# Designing a minibinder against an NTF2 family protein

The target, a nuclear transport factor 2 family protein from Actinomycetes: MDFLDTDLSRTATERMLAEQGIRDACMRYWAGVDQRDPGLFASAFTADAEISLLGRAVKVTDLVRQGLDGGFTHSSHSLASQSITLGRAGTASATSFAVAHLLAASGSIFVRGLRYDDALVQVEGGWRISRREHRTLWQYDVASVVPHIS

The starting binder, of 91 residues: MSEDGGGYTEEEIRRIKADIATQGISLLRAVSASSPDLSLEELRAELRRVARDMQAQFLDPLPYKTEASVRAFQRTMSRAIDELLAERARR

This is the structural model for those sequences.
């Protein structure tokens, strides 16, 4: 039995609500990083979730403890596209493509094309990511940017 | 010394490469923290693999990469790995 057969048993309303909850979880990840908000970031994940970075599993709790900046002072993530597959009750997967603009303390900016492959579960209060694979697909850089103008 | 309407100075290039090394150090710390059960020898090998993967993905594709800049990146990663292993050994 595959996920498509399970999907066919849901109403359109149930599908729309699930997909919105899954998008919400992914957005809390990006918003948490960009706002430097560890509570918002952690809310995207189950308690024991892991992120695969360069093929290495890193616990979300360890990443939060170290800080979310990754060597950058500012960041912005723009969702480019997403596909969601609903599985058995309370499970899903998602593939997301994003572009990140990342400002280093030196004044350099890095622009990254990113792919995320997620497993999600529905818990009390909504959907959470239980496992994420994070991949940088491409990057370019600019040696300087114009400072913020107030 | 930007001689062709979009080129970076040597100093700007150096900063970009140092920023990549700083990002690499952040990843090494996260992997070490999430690998408490590895022996020192296993951890060294894993962190060396992470450093190689960082170089391959983020440094090697740069059109202005030089042999000197690759060696500088590798020295910085090796130093960070030694520091992380020393920290682990003191616990």
């Amino acid at each position: 039995m595959d996920f498509l057969d399970t999907d066919l048993s849901r109403t359109a309303t149930e599908r729309m609500l699930a997909e919105q909850g899954i998008r919400d979880a992914c957005m809390r990840y990006w918003a948490g990083v960009d706002q430097r908000d560890p509570g918002l970031f952690a809310s995207a994940f189950t308690a024991d979730a892991e992120i695969s970075l360069l093929g290495r599993a890193v616990k979300v709790t360890d990443l939060v403890r170290q800080g979310l900046d990754g060597g950058f002072t500012h960041s912005s993530h723009s969702l480019a596209s997403q596909s969601i597959t609903l599985g058995r009750a309370g499970t899903a997967s998602a593939t997301s493509f994003a572009v990140a603009h990342l400002l280093a303390a030196s004044g350099s900016i890095f622009v990254r094309g990113l792919r995320y492959d997620d497993a999600l579960v529905q818990v009390e209060g909504g959907w959470r990511i239980s496992r994420r694979e994070h991949r940088t697909l491409w990057q370019y850089d600019v040696a300087s940017v114009v400072p913020h103008i107030s | 010394m930007s001689e062709d309407g979009g080129g970076y100075t040597e100093e700007e290039i150096r900063r970009i490469k140092a920023d990549i090394a700083t990002q690499g150090i952040s990843l090494l710390r996260a992997v070490s923290a999430s690998s408490p059960d590895l022996s020192l020898e296993e951890l060294r090998a894993e962190l060396r693999r992470v450093a190689r993967d960082m170089q391959a993905q983020f440094l090697d594709p740069l059109p202005y990469k030089t042999e000197a800049s690759v060696r500088a990146f590798q020295r910085t990663m090796s130093r960070a790995i030694d520091e992380l292993l020393a920290e682990r050994a003191r616990r």

Binder helix 1 runs across the site, from target F110 and A143, past F72 and L54, to V58, D62 and Q66. Helix 2 lies alongside, facing target R56, L54, R112 and T136. All structures here are computed, and each effect comes from comparing predictions, with nothing measured. Each variant is built on, and compared with, the best design so far, called the template.

## Helix 1 and the target's R56 edge

With V to A at position 31 and R to Q at position 49, affinity will probably fall sharply. V31, in helix 1, rests against target R56, whereas alanine makes no steady contact. In helix 2, Q49 touches R56 and removes a positive charge from beside it, which should be favorable. The lost valine packing is therefore the likelier cause, though the pair cannot be separated.

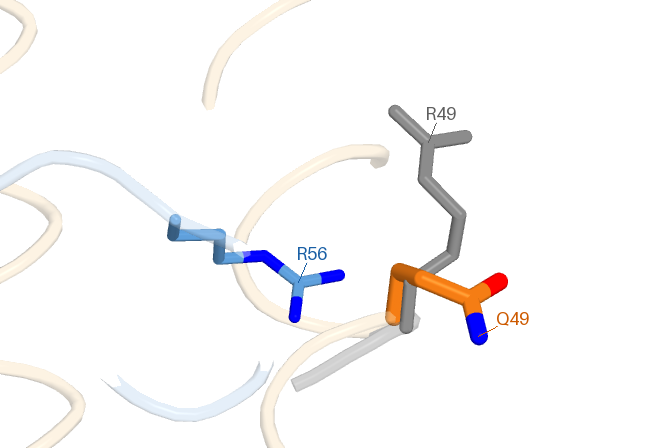
R to Q at position 49 beside target R56, with the old side chain gray, the new one orange and target residues blue. Only one of the repeated predictions is pictured each time, with dashes for its possible hydrogen bonds; the text goes by what most predictions agree on, which may be fewer bonds.

Next is A to V at position 30, and the predicted verdict is an improved binder. A30 touches target V58 and makes a backbone hydrogen bond to Q66. Valine gives up that bond but packs against V58, L63 and Q66, apparently filling hydrophobic space that alanine leaves empty. Although V31 loses its contact with R56, this variant becomes the template.

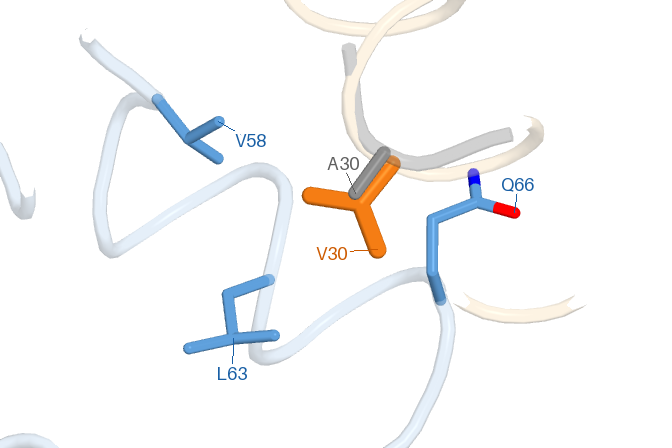
A to V at position 30, with target V58, L63 and Q66.

In the variant with S to N at position 34, the modelled interaction is weakened. S34 hydrogen bonds to target D62 and the backbone of K59. Asparagine keeps the K59 bond and adds one to the A57 backbone, but only touches D62. The short hydroxyl seems better placed to bridge these partners, and serine stays.

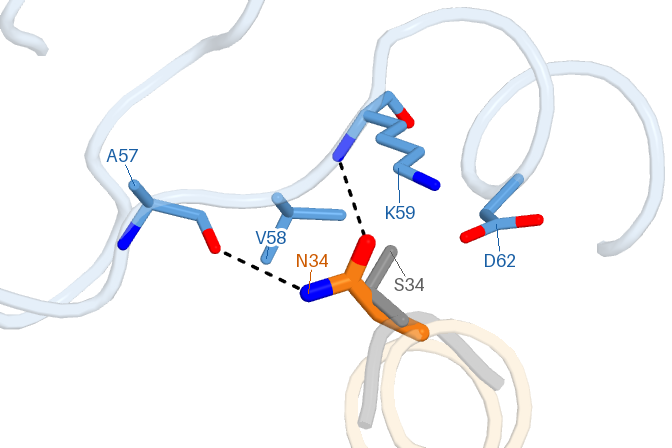
S to N at position 34, with target A57, V58, K59 and D62.

For R to D at position 15, the model predicts impaired binding. Both side chains touch target S106 from early in helix 1, although binder Y8 loses its contact with target V142. The contacts do not clearly explain the decline, and arginine stays.

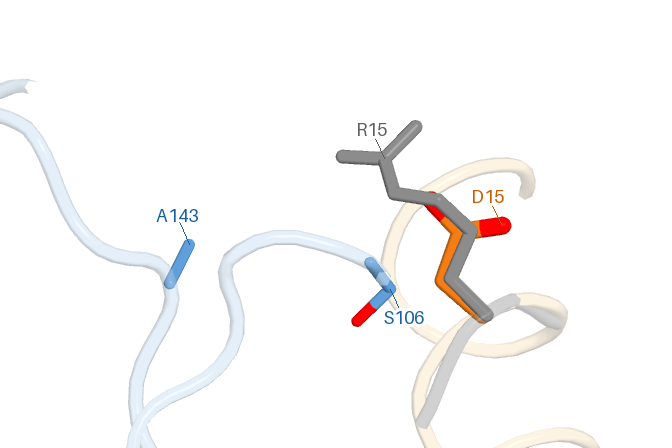
R to D at position 15, with target S106 and A143.

S to D at position 34 is predicted to weaken binding greatly. Aspartate gains salt bridges to target R56 and K59, but puts a negative charge beside D62, where serine makes a hydrogen bond. Binder V50 and D53 also lose their hold on R56. The repulsion and disruption probably outweigh the new bridges, so the template stands.

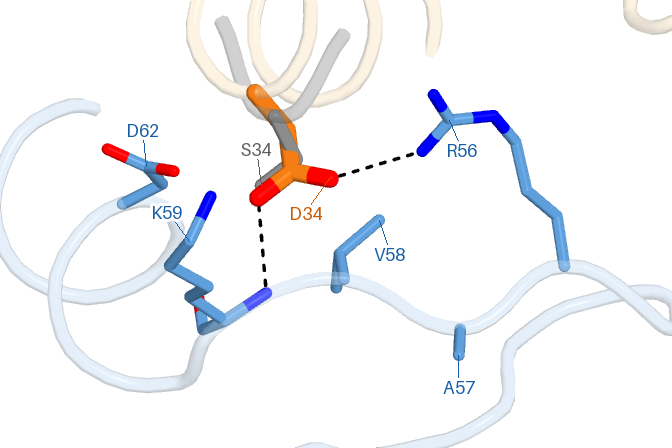
S to D at position 34, with target R56, A57, V58, K59 and D62.

## Around target R112 and L54

With F to Y at position 58, affinity will probably stay about the same. Either ring, projecting from helix 2, lies against target R112, T136 and Q139. Tyrosine adds a hydrogen bond to T136, but a hydroxyl must give up water to make such a bond, so the net gain can be negligible. Phenylalanine stays.

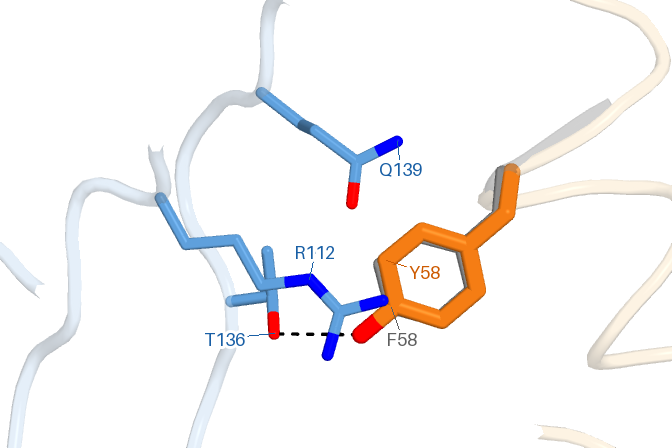
F to Y at position 58, with target R112, T136 and Q139.

For Q to L at position 23, the predicted verdict is a severely impaired binder. In the middle of helix 1, Q23 touches target F72 and hydrogen bonds to R112. Leucine packs against F72 and G70 but offers arginine no polar partner, and binder Y64 loses its bond to target D141. This spot appears to need more than hydrophobic bulk, and glutamine is kept.

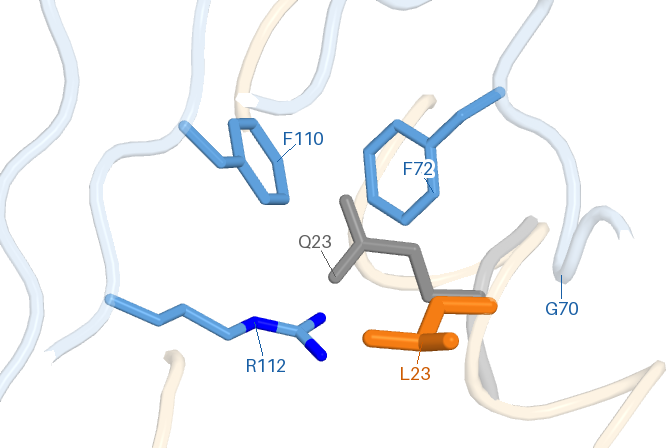
Q to L at position 23, with target G70, F72, F110 and R112.

In the variant with V to Q at position 50, the modelled interaction is much weaker. V50, in helix 2, packs against target R56. The variant yields no reliable bound arrangement, so its contacts cannot be read. A longer, polar side chain may simply not suit this spot, and valine stays.

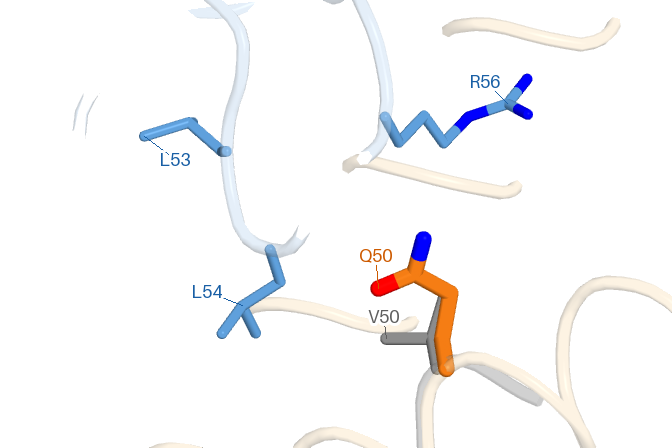
V to Q at position 50, with target L53, L54 and R56.

For R to E at position 49 together with M to Y at position 54, the model predicts improved binding. E49 only grazes target R56, but removes the like charge beside it. Y54 keeps methionine's packing against target L54 and adds a hydrogen bond to R112. Binder V31 also regains R56, and D53 now touches L54. Either replacement could be responsible, and both enter the template.

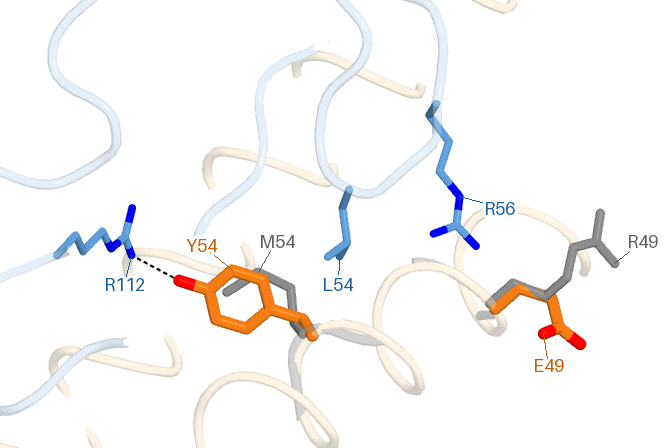
M to Y at position 54 and R to E at position 49, with target L54, R56 and R112.

L to N at position 27, combined with F to Y at position 58, is predicted to weaken binding. Y58 again bonds to target T136. N27, in helix 1, still touches target L53 and L54, but sets a polar amide against them in place of a hydrocarbon. Since tyrosine alone makes little difference on the earlier template, asparagine is the likelier cause. Neither is kept.

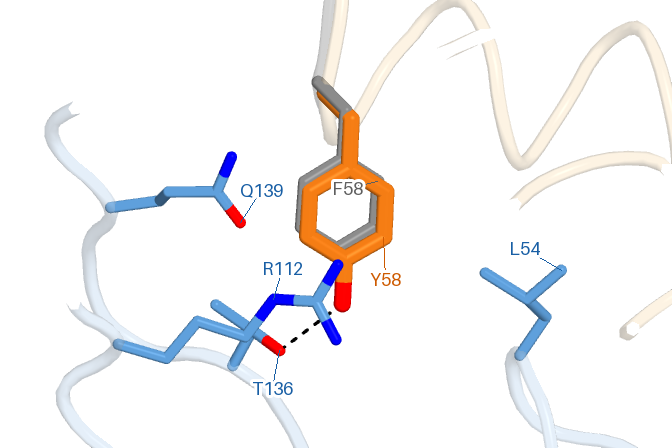
F to Y at position 58, with target L54, R112, T136 and Q139.

## Along the two helices

With R to E at position 52, affinity will probably change little. Neither side chain makes steady contact with the target from this part of helix 2, which may be why reversing the charge is tolerated. The template stands.

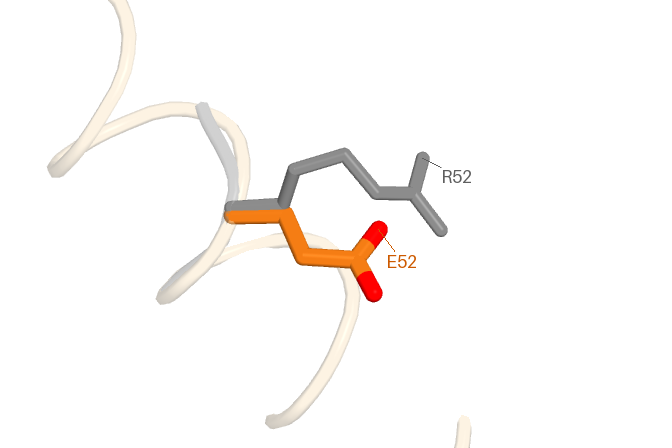
R to E at position 52, with no target residue near enough to draw.

For S to K at position 34 with E to S at position 49, the predicted verdict is a far poorer binder. Lysine lies along target R56, A57 and V58 and bonds to the A57 backbone, giving up serine's bonds to K59 and D62. S49 gains a hydrogen bond to R56. The effects are entangled, but K34 shares the loss of the D62 bond with N34 and D34. Both replacements are dropped.

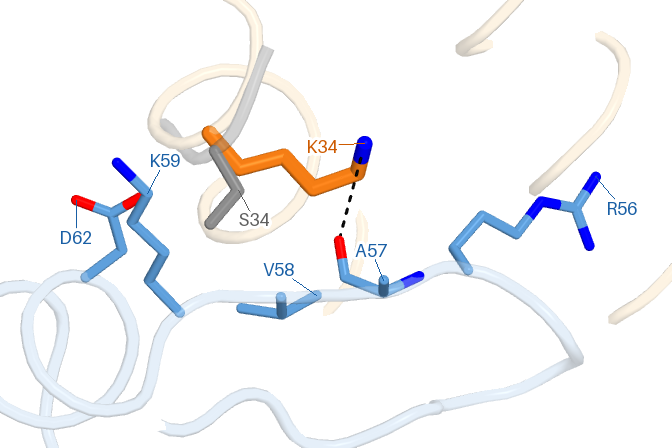
S to K at position 34, with target R56, A57, V58, K59 and D62.

In the variant with R to K at position 29 and Y to V at position 54, the modelled interaction is weakened. Lysine, like arginine, only brushes target Q66. Valine scarcely reaches target L54 and cannot bond to R112. This suggests that losing tyrosine matters more, without proving it, and neither replacement is kept.

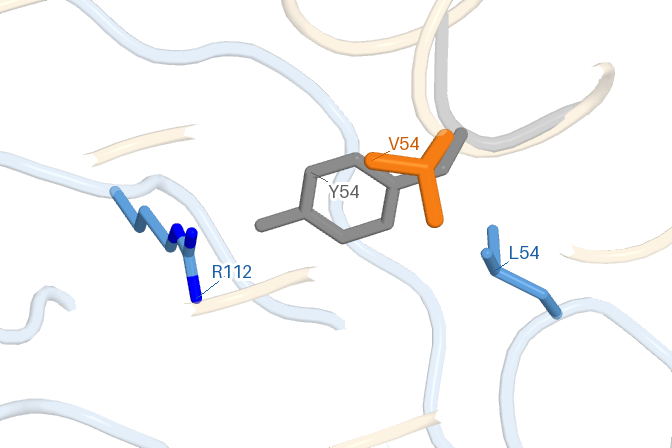
Y to V at position 54, with target L54 and R112.

For R to P at position 29, the model predicts badly impaired binding. Proline contacts target Q66 more than arginine does, but lacks the backbone NH that a helix needs. Distortion of helix 1 would fit the accompanying losses: binder V31 leaves target R56, A33 leaves Q66, and D53 leaves L54. Arginine stays.

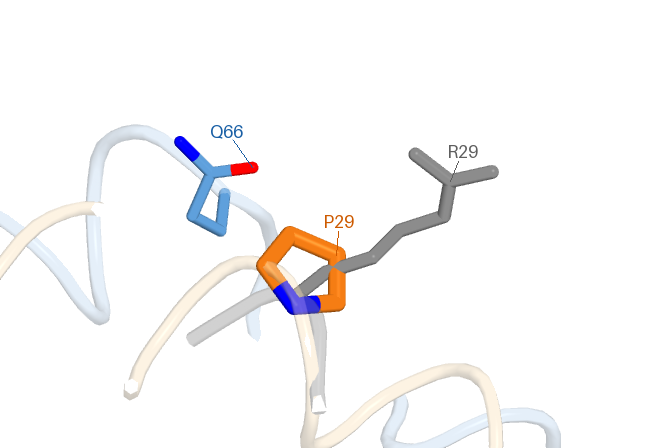
R to P at position 29, with target Q66.

E to Q at position 46 leaves predicted binding essentially unchanged. Glutamine loses the salt bridge to target R56, but binder E49, a turn along helix 2, forms one instead. The acids seem able to cover for each other, and the template stands.

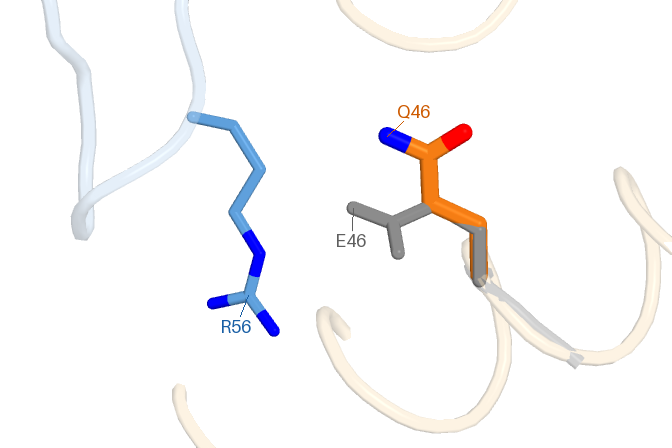
E to Q at position 46, with target R56.

With F to T at position 58, affinity will probably decrease. Threonine only skims target Q139, where the ring covers R112, T136 and Q139, and binder Q57 loses its bond to the T136 backbone. Given that tyrosine is tolerated, the position appears to need a large, flat side chain. Phenylalanine stays.

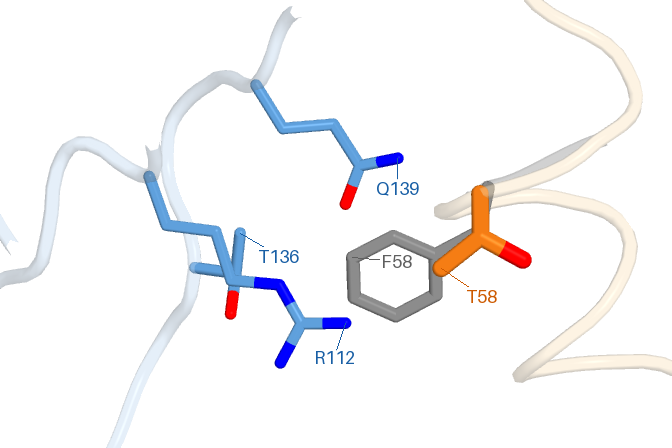
F to T at position 58, with target R112, T136 and Q139.

## The binder's N-terminal region

For Y to I at position 8, the predicted verdict is an equivalent binder. Y8, in the loop before helix 1, hydrogen bonds to target D141 and A143 and touches V142. Isoleucine retains only packing against A143. These peripheral bonds may be worth little in competition with water, but the replacement gains nothing and is not kept.

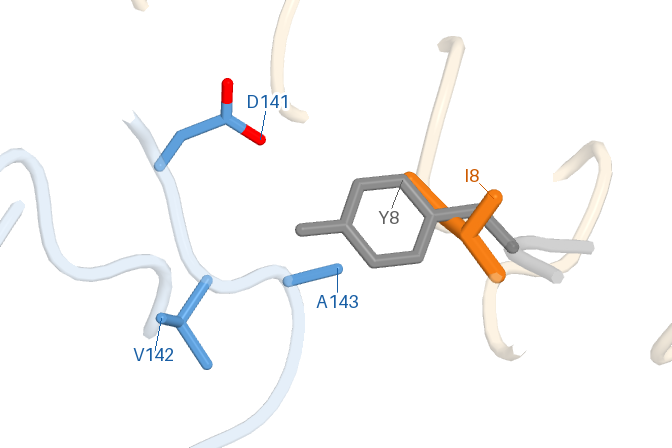
Y to I at position 8, with target D141, V142 and A143.

In the variant with E to V at position 12, the modelled interaction is preserved. Both side chains touch target A143 from the start of helix 1, so this contact seems indifferent to charge. The template stands.

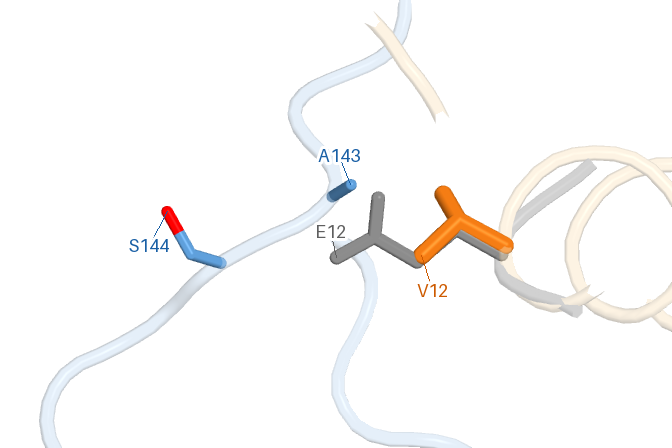
E to V at position 12, with target A143 and S144.

## What the target wants from a binder

The best design carries A to V at position 30, R to E at position 49 and M to Y at position 54. It is predicted to bind far better than the start, with a confidently modelled interface.

Its sequence: MSEDGGGYTEEEIRRIKADIATQGISLLRVVSASSPDLSLEELRAELREVARDYQAQFLDPLPYKTEASVRAFQRTMSRAIDELLAERARR

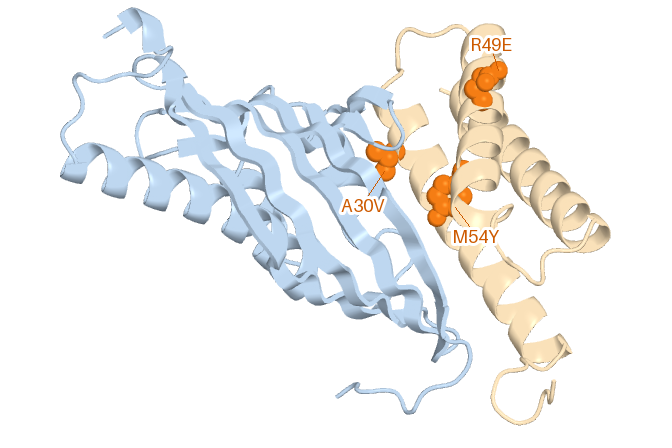
The final complex, with the target pale blue, the binder pale orange and side chains that differ from the start as orange spheres.

The predictions favor nonpolar side chains along the middle of the interface: valine at binder position 30 against target V58 and L63, valine at 50 against R56, and probably leucine at 27 and valine at 31. They favor an aromatic ring at 58 and, on evidence from paired replacements, tyrosine at 54 to reach both target L54 and R112.

Among polar residues, they favor serine at 34 to bridge target K59 and D62, glutamine at 23, and arginine over aspartate at 15. Acids at 46, 49 and 53 appear to suit target R56, though the one at 46 is dispensable. Positions 8, 12 and 52 tolerate the replacements tried.

The predictions argue against larger or charged residues at 34, leucine at 23, glutamine at 50, a small side chain at 58 and proline within helix 1. A new hydrogen bond or salt bridge is no guarantee of a predicted gain, especially when it displaces contacts already in place.